# Building a Nanobody Interface on the Plasmid Stabilization Protein from Spirosoma

The surface in question is a short strand of the target with stretches of helix beside it. It offers a binder three things: a strand backbone with hydrogen-bonding groups, a nonpolar patch on the helices, and a few acidic side chains. The binder is a nanobody, a single antibody domain that reaches its target mainly through three loops, CDR1, CDR2 and CDR3. Both chains are numbered sequentially from their first residue.

The target is the plasmid stabilization protein from Spirosoma, possibly one domain of it: MTVNNWELLYSDNFLEELAAIQQYVSQFSSVRARKLTSGIMSFTVNKIPLNPHAYVEYTIMKTPDAIYRRALYKHDYAIVYKIQMDSLLFLDVYHTSRNKDV

The starting nanobody is: QVQLQESGGGLVQAGGSLRLSCAASGRTSSLKIMGWFRQAPGKEREFVAAIFLLIGYTKYVDSVKGRFTISRDNSKNTVYLEMNSLKPEDTAVYYCGASSTYSFNADDESKYDYWGQGTQVTVSS

At the start, the binder's CDR3 runs along the target strand. Tyr102 and Phe104 pair backbone to backbone with target Tyr10 and Leu8, and their side chains pack nearby. CDR2 covers the helices: Phe52, Leu54, Ile55 and Tyr57 meet a patch that includes target Leu15, Ala19 and Met41. Two lysines complete the interface, Lys32 of CDR1 in a salt bridge with target Asp12 and Lys111 of CDR3 in one with target Glu7.

Every structure here is a computer prediction, and so is every verdict on binding; nothing has been measured.

## Round 1: serine 100 to leucine, asparagine 105 to glutamine

Following serine 100 to leucine and asparagine 105 to glutamine, both in CDR3, this binder is predicted to bind the target more strongly. Position 100 has no steady target contact before or after. Asn105 only grazes target Glu7, whereas Gln105 packs against Met1, Thr2 and Glu7, and its side chain hydrogen-bonds to the backbones of Met1 and Leu8. The longer amide probably reaches groups that asparagine cannot, though the two changes are not tested apart. Both enter the current lead.

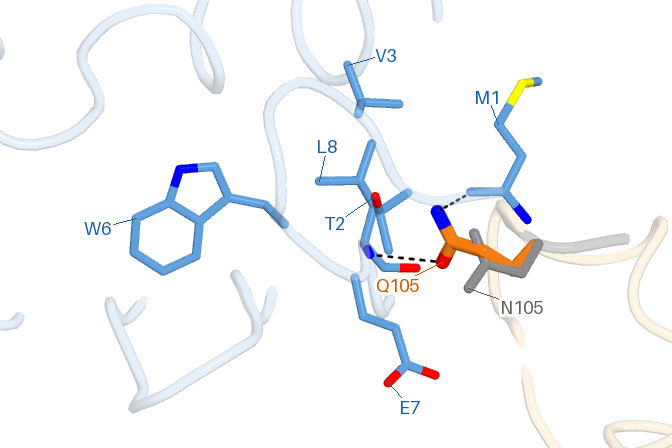
Close-up of asparagine 105 to glutamine, with the old side chain in gray, the new one in orange and target residues including Met1, Glu7 and Leu8 in blue. Here and below, any dashes link polar atoms that lie close in one sampled model; the discussion ignores those that don't recur across predictions.

## Round 2: aspartate 107 to leucine

With aspartate 107 to leucine, in CDR3, the overall complex is predicted to be much more loosely bound. Asp107 has only a marginal contact with target Met1, and Leu107 has no steady one. Elsewhere, Ile55 loses target Leu15 and Gln105 loses Thr2, while Tyr57 gains Ser38 and Gln105 gains a side-chain hydrogen bond to the backbone of Trp6. This mixed picture does not explain so large a drop. The lead keeps Asp107.

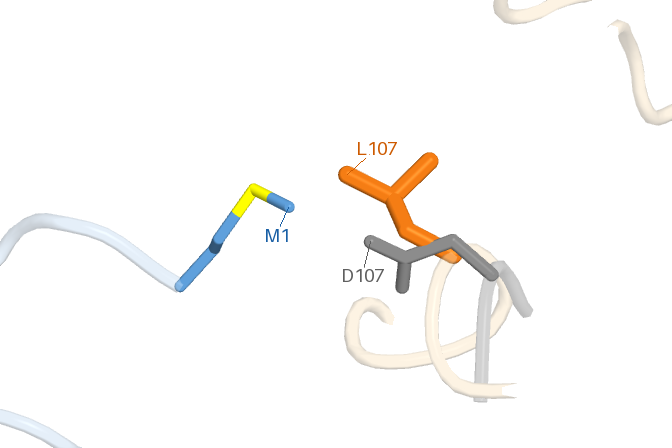
Close-up of aspartate 107 to leucine, with target Met1.

## Round 3: phenylalanine 52 to tryptophan

The phenylalanine 52 to tryptophan variant of this binder is predicted to be a far weaker binder than the running best. In CDR2, Phe52 packs on target Tyr10 and Met41. Trp52 loses both and merely brushes Leu15, and Gln105 gives up its packing on Thr2. The larger ring system probably does not fit the space that phenylalanine fills. Phe52 stays.

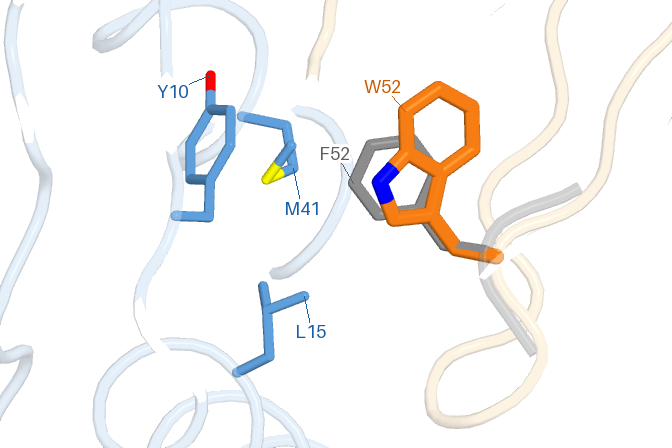
Close-up of phenylalanine 52 to tryptophan, with target Tyr10, Leu15 and Met41.

## Round 4: phenylalanine 104 to serine

Phenylalanine 104 to serine, in CDR3, is likely a large setback, according to the model. Phe104 packs on target Val3, Leu8 and Val45 and pairs through its backbone with Leu8. Ser104 keeps the backbone pairing and the packing on Leu8, but loses both valines. Gln105 also loses its packing on Thr2 and its hydrogen bond to the Leu8 backbone. A small polar side chain probably offers these nonpolar neighbors too little. Phe104 stays.

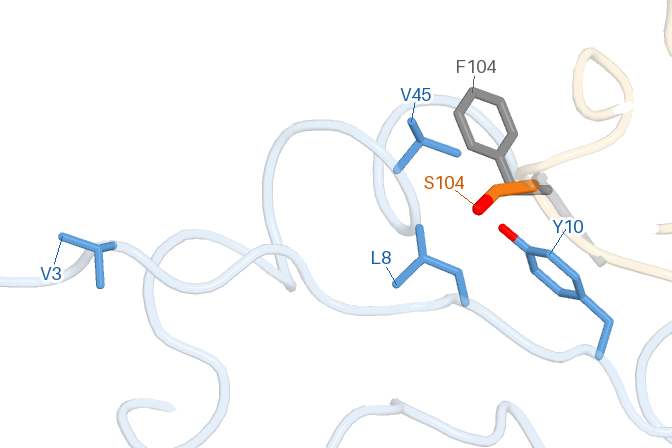
Close-up of phenylalanine 104 to serine, with target Val3, Leu8, Tyr10 and Val45.

## Round 5: lysine 111 to tyrosine

Following lysine 111 to tyrosine, this binder is predicted to bind the target much more weakly. In CDR3, Lys111 forms a salt bridge with target Glu7, and Tyr111 replaces it with a hydrogen bond. The same partner is still engaged, but without a positive charge to answer its negative one, which is a likely reason for the loss. Lys111 stays.

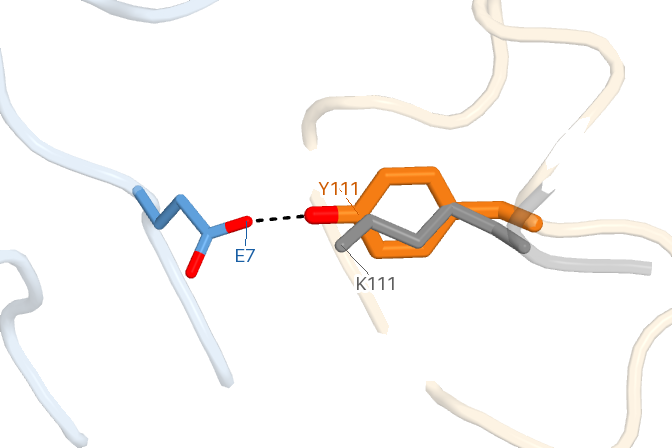
Close-up of lysine 111 to tyrosine, with target Glu7.

## Round 6: phenylalanine 104 to leucine

With phenylalanine 104 to leucine, the overall complex is predicted to be much more loosely bound. Yet Leu104 holds on to much of what Phe104 has: the backbone pairing with target Leu8 and the packing on Leu8 and Val45. It even adds a backbone hydrogen bond with Met1 and packing on Tyr10. What goes is the packing on Val3, along with that of Gln105 on Thr2. These contacts do not account for the size of the drop. Phe104 stays again.

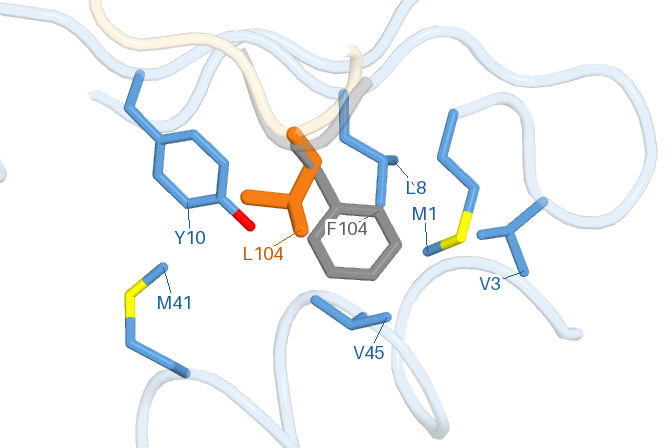
Close-up of phenylalanine 104 to leucine, with target residues including Val3, Leu8, Tyr10 and Val45.

## Round 7: glutamine 105 to proline

The glutamine 105 to proline variant of this binder is predicted to be a weaker binder than the running best. All the contacts of Gln105 disappear: the side-chain hydrogen bonds to the backbones of target Met1 and Leu8, and the packing on Met1, Thr2 and Glu7. Proline's side chain has no hydrogen-bonding group, which plausibly explains much of the loss. Gln105 stays.

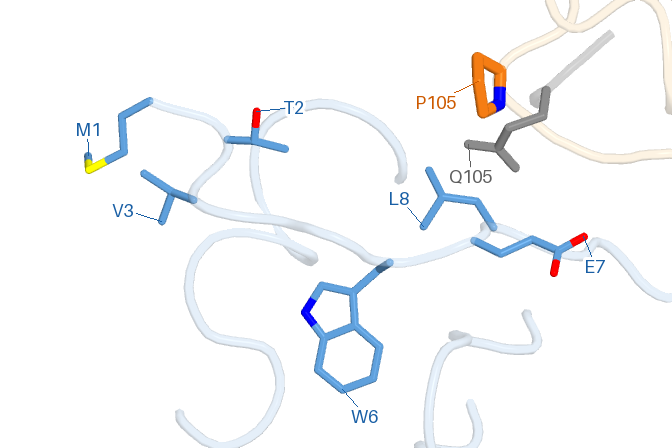
Close-up of glutamine 105 to proline, with target residues including Met1, Thr2, Glu7 and Leu8.

## Round 8: tyrosine 57 to alanine, phenylalanine 104 to glutamate

Tyrosine 57 to alanine with phenylalanine 104 to glutamate is likely a major setback, by the model's reckoning. In the lead, Tyr57 of CDR2 packs on target Met41, and Phe104 holds its place beside Val3, Leu8 and Val45. The variant's placement on the target is too uncertain for its contacts to be read. A charged side chain is probably a poor match for Phe104's nonpolar neighbors, but the pair cannot be separated. Neither change is kept.

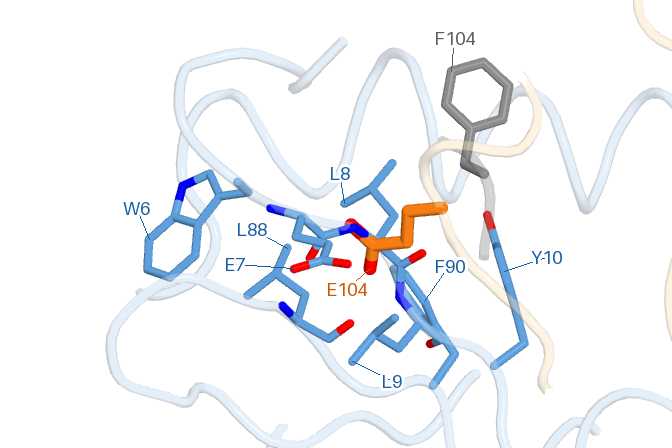
Close-up of phenylalanine 104 to glutamate, the variant laid onto the earlier design's pose, with target residues including Glu7, Leu8 and Tyr10.

## Round 9: tyrosine 57 to tryptophan, serine 103 to isoleucine

Following tyrosine 57 to tryptophan and serine 103 to isoleucine, this binder is predicted to bind the target more strongly. Trp57 packs on target Met41, as Tyr57 does. In CDR3, Ser103 gives up a side-chain hydrogen bond to the Leu8 backbone, and Ile103 packs on Glu7 and Leu9 instead. Gln105 gains a hydrogen bond to the Trp6 backbone, while Phe52 loses Met41. The added nonpolar surface probably helps, but the credit cannot be divided. Both changes join the lead.

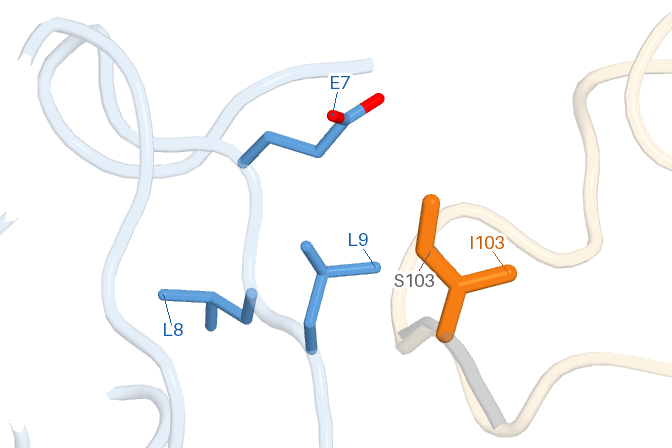
Close-up of serine 103 to isoleucine, with target Glu7, Leu8 and Leu9.

## Round 10: isoleucine 103 to leucine, aspartate 107 to arginine

With isoleucine 103 to leucine and aspartate 107 to arginine, the overall complex is predicted to be much more loosely bound. Leu103 keeps target Leu9 but loses Glu7, and Arg107 grazes Met1 just as Asp107 does. Trp57 gains Val45. The larger losses lie elsewhere: Gln105's hydrogen bonds to the backbones of Trp6 and Leu8, and Lys111's salt bridge with Glu7. Losing these polar links fits the drop, though which change disturbs them is unclear. The lead keeps Ile103 and Asp107.

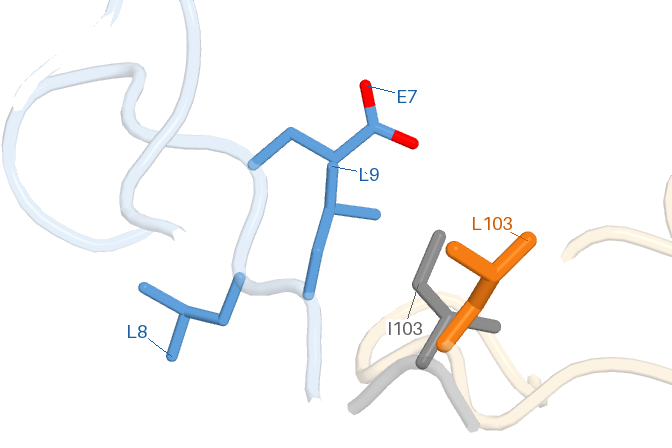
Close-up of isoleucine 103 to leucine, with target Glu7, Leu8 and Leu9.

## Round 11: lysine 32 to isoleucine

The lysine 32 to isoleucine variant of this binder is predicted to be a far weaker binder than the running best. Lys32, in CDR1, forms the salt bridge with target Asp12. The model does not settle on a reliable arrangement for the variant, so no new contacts can be described. Isoleucine has no charge to offer the aspartate, which is the likely problem. Lys32 stays.

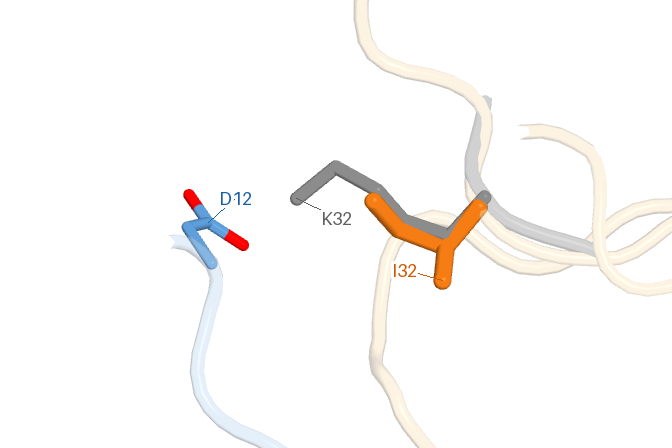
Close-up of lysine 32 to isoleucine, the variant laid onto the earlier design's pose, with target Asp12.

## Round 12: aspartate 113 to asparagine

Aspartate 113 to asparagine, near the end of CDR3, is likely a wash, as the model sees it. Neither side chain has a steady contact with the target, so the negative charge removed here probably does little for binding. The change is not carried forward.

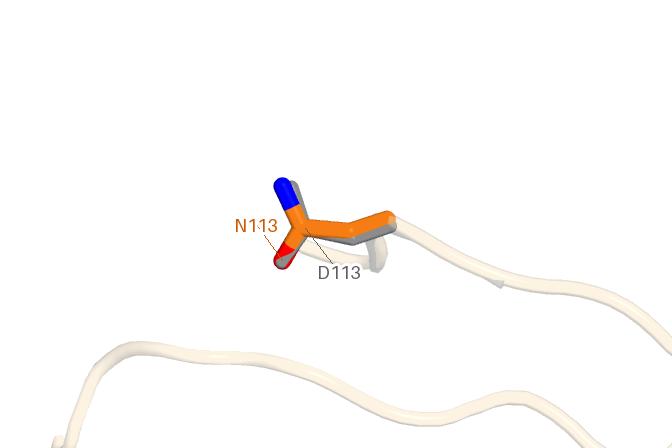
Close-up of aspartate 113 to asparagine, with no target residue close enough to be drawn.

## Round 13: lysine 32 to leucine, isoleucine 55 to asparagine

Following lysine 32 to leucine and isoleucine 55 to asparagine, this binder is predicted to bind the target much more weakly. The lead has Lys32 bridged to target Asp12. In CDR2, its Ile55 packs on Leu15, Leu18, Ala19, Thr37 and Met41, with a hydrogen bond from its own backbone to Gln22. The variant's pose is not dependable enough to show what survives. One change removes a charge and the other puts a polar group in a largely nonpolar patch; either could hurt, and their shares are unknown. Both are dropped.

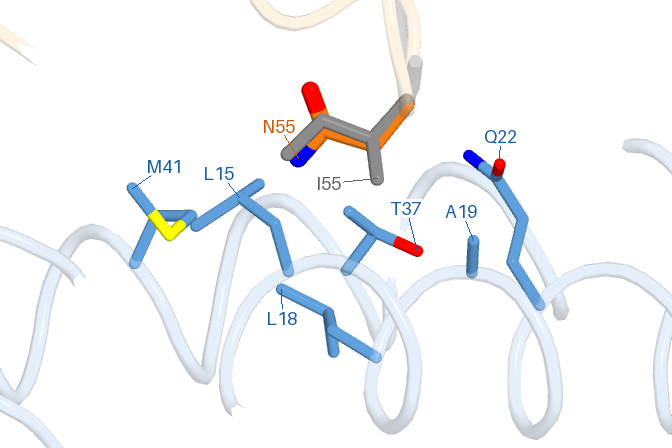
Close-up of isoleucine 55 to asparagine, the variant laid onto the earlier design's pose, with target residues including Leu15, Leu18, Ala19 and Met41.

## Round 14: lysine 32 to tyrosine, lysine 111 to alanine

With lysine 32 to tyrosine and lysine 111 to alanine, the overall complex is predicted to be much more loosely bound. These are the two lysines that form salt bridges, with target Asp12 and Glu7 respectively. Neither replacement carries a positive charge, a probable cause of the loss, although the variant's own contacts cannot be trusted and the two effects are not separated. Both lysines stay.

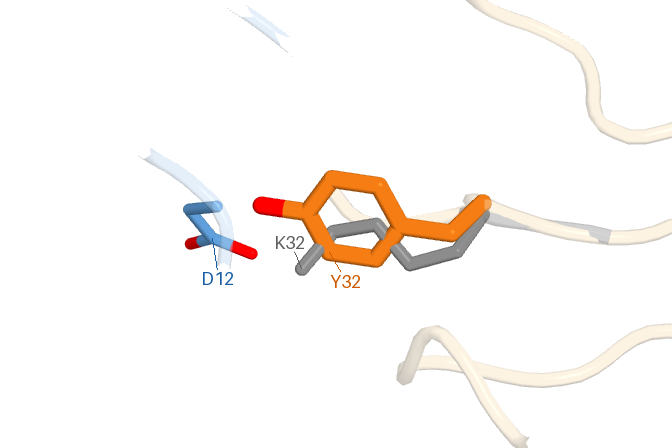
Close-up of lysine 32 to tyrosine, the variant laid onto the earlier design's pose, with target Asp12.

## Round 15: leucine 54 to tyrosine

The leucine 54 to tyrosine variant of this binder is predicted to be a far weaker binder than the running best. Leu54, in CDR2, packs on target Leu15, Glu16 and Ala19. No trustworthy pose emerges for Tyr54, but a bulkier side chain with a polar hydroxyl probably suits this spot less well than compact leucine. Leu54 stays.

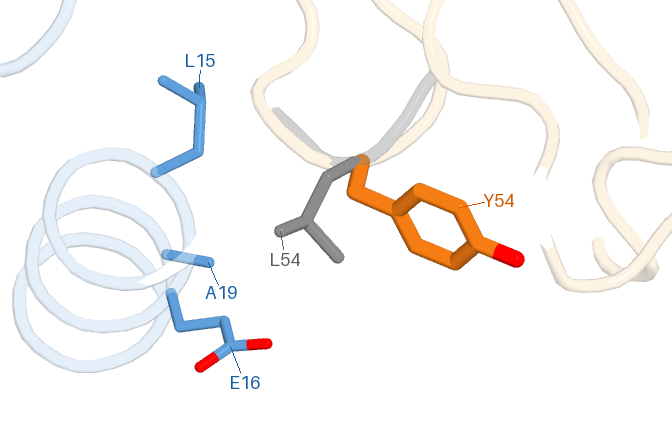
Close-up of leucine 54 to tyrosine, the variant laid onto the earlier design's pose, with target Leu15, Glu16 and Ala19.

## Round 16: tyrosine 102 to leucine

Tyrosine 102 to leucine, in CDR3, is likely a serious setback, the model suggests. On paper little changes: Leu102 keeps the backbone pairing with target Tyr10 and the packing on Tyr10 and Leu15, and Trp57 even gains Ser38. The listed contacts therefore leave the drop unexplained. Leucine does lack tyrosine's ring and hydroxyl, and either may matter. Tyr102 stays.

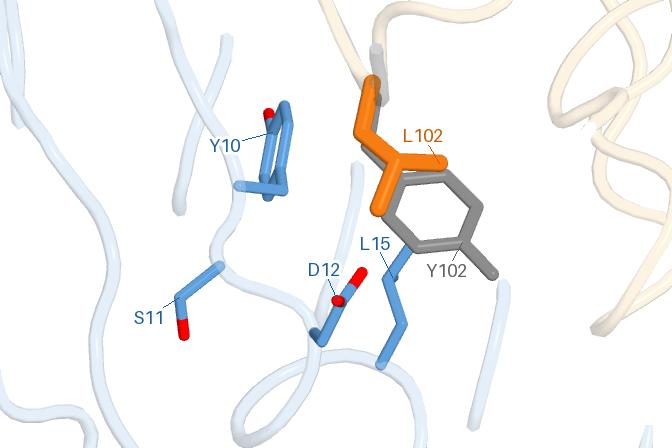
Close-up of tyrosine 102 to leucine, with target Tyr10, Ser11, Asp12 and Leu15.

## Round 17: phenylalanine 104 to alanine

Following phenylalanine 104 to alanine, this binder is predicted to bind the target more strongly. Ala104 keeps the backbone pairing with target Leu8 and the packing on Leu8, and exchanges Val45 for Tyr10. Gln105 loses its packing on Glu7. The contacts alone do not show why this is a gain; perhaps a side chain both small and nonpolar sits more easily here. The earlier changes at this position were made before Trp57 and Ile103 were in place, so the comparison is not strict. Ala104 joins the lead.

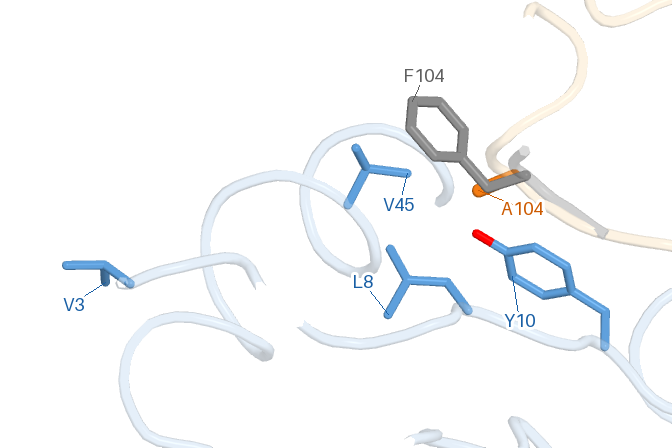
Close-up of phenylalanine 104 to alanine, with target Val3, Leu8, Tyr10 and Val45.

## Round 18: tyrosine 102 to phenylalanine, glutamine 105 to valine

With tyrosine 102 to phenylalanine and glutamine 105 to valine, the overall complex is predicted to be much more loosely bound. Phe102 packs on target Tyr10, Leu15 and Met41, but the backbone pairing with Tyr10 is gone. Val105 packs on Met1 and cannot replace glutamine's side-chain hydrogen bonds to the backbones of Trp6 and Leu8. In CDR2, Leu54 loses Leu15 and Glu16, and Ile55 loses Leu15. The lost hydrogen bonds probably contribute, but the two changes cannot be told apart. Neither is kept.

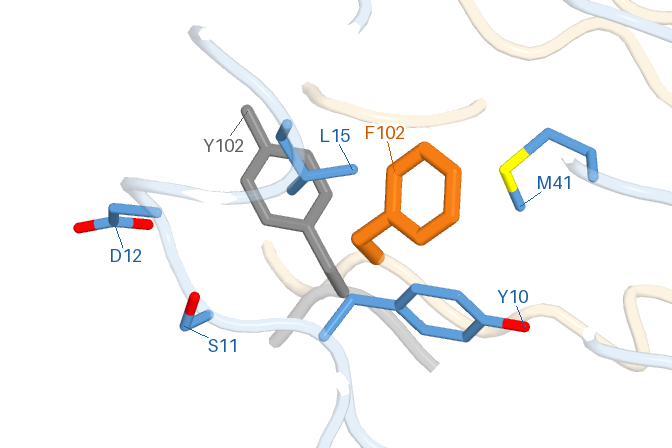
Close-up of tyrosine 102 to phenylalanine, with target residues including Tyr10, Leu15 and Met41.

## The final design

The best design is the lead from round 17, which carries Leu100, Gln105, Trp57, Ile103 and Ala104. It is predicted to bind far more strongly than the starting nanobody, and its modelled interface is a confident one.

The final nanobody is: QVQLQESGGGLVQAGGSLRLSCAASGRTSSLKIMGWFRQAPGKEREFVAAIFLLIGWTKYVDSVKGRFTISRDNSKNTVYLEMNSLKPEDTAVYYCGASLTYIAQADDESKYDYWGQGTQVTVSS

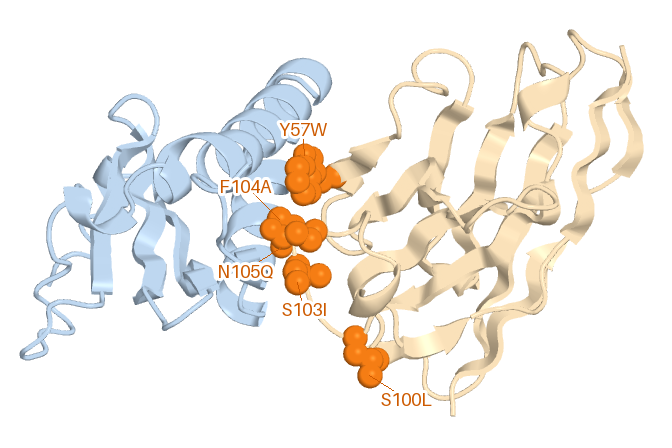
The whole final complex, with the target in pale blue, the binder in pale orange and the side chains that differ from the start shown as orange spheres.

## What this target wants from a binder

The predictions favor a positive charge at each end of the interface. Lys32 faces target Asp12 and Lys111 faces Glu7, and every uncharged replacement tried at either position, alone or in company, comes out far weaker.

Between them, CDR2 should present nonpolar side chains that fit the helices. Phe52 and Leu54 are each predicted to be much better than the one larger aromatic tried in their place. Ile55 covers the widest patch, and asparagine there fares badly, though only alongside the loss of Lys32. Tryptophan at 57 appears in the best design, but its own share is untested.

Along the target strand, CDR3 needs backbone pairing with Leu8 and Tyr10, and more besides, since leucine at 102 keeps that pairing and still does poorly. Tyr102 is best left alone. Position 103 seems to suit isoleucine, with the doubt that its changes always came in pairs. Position 104 favors alanine in the final setting; serine, leucine and, in a paired change, glutamate all fall short in an earlier one. Position 105 calls for a side chain that can hydrogen-bond to the strand's backbone, as glutamine does and proline and valine cannot.

Finally, few contacts do not mean freedom to change. Asp107 hardly meets the target, yet replacing it with leucine is predicted to be costly, while Asp113 tolerates asparagine. The predictions favor keeping Asp107, even though the contacts do not say why.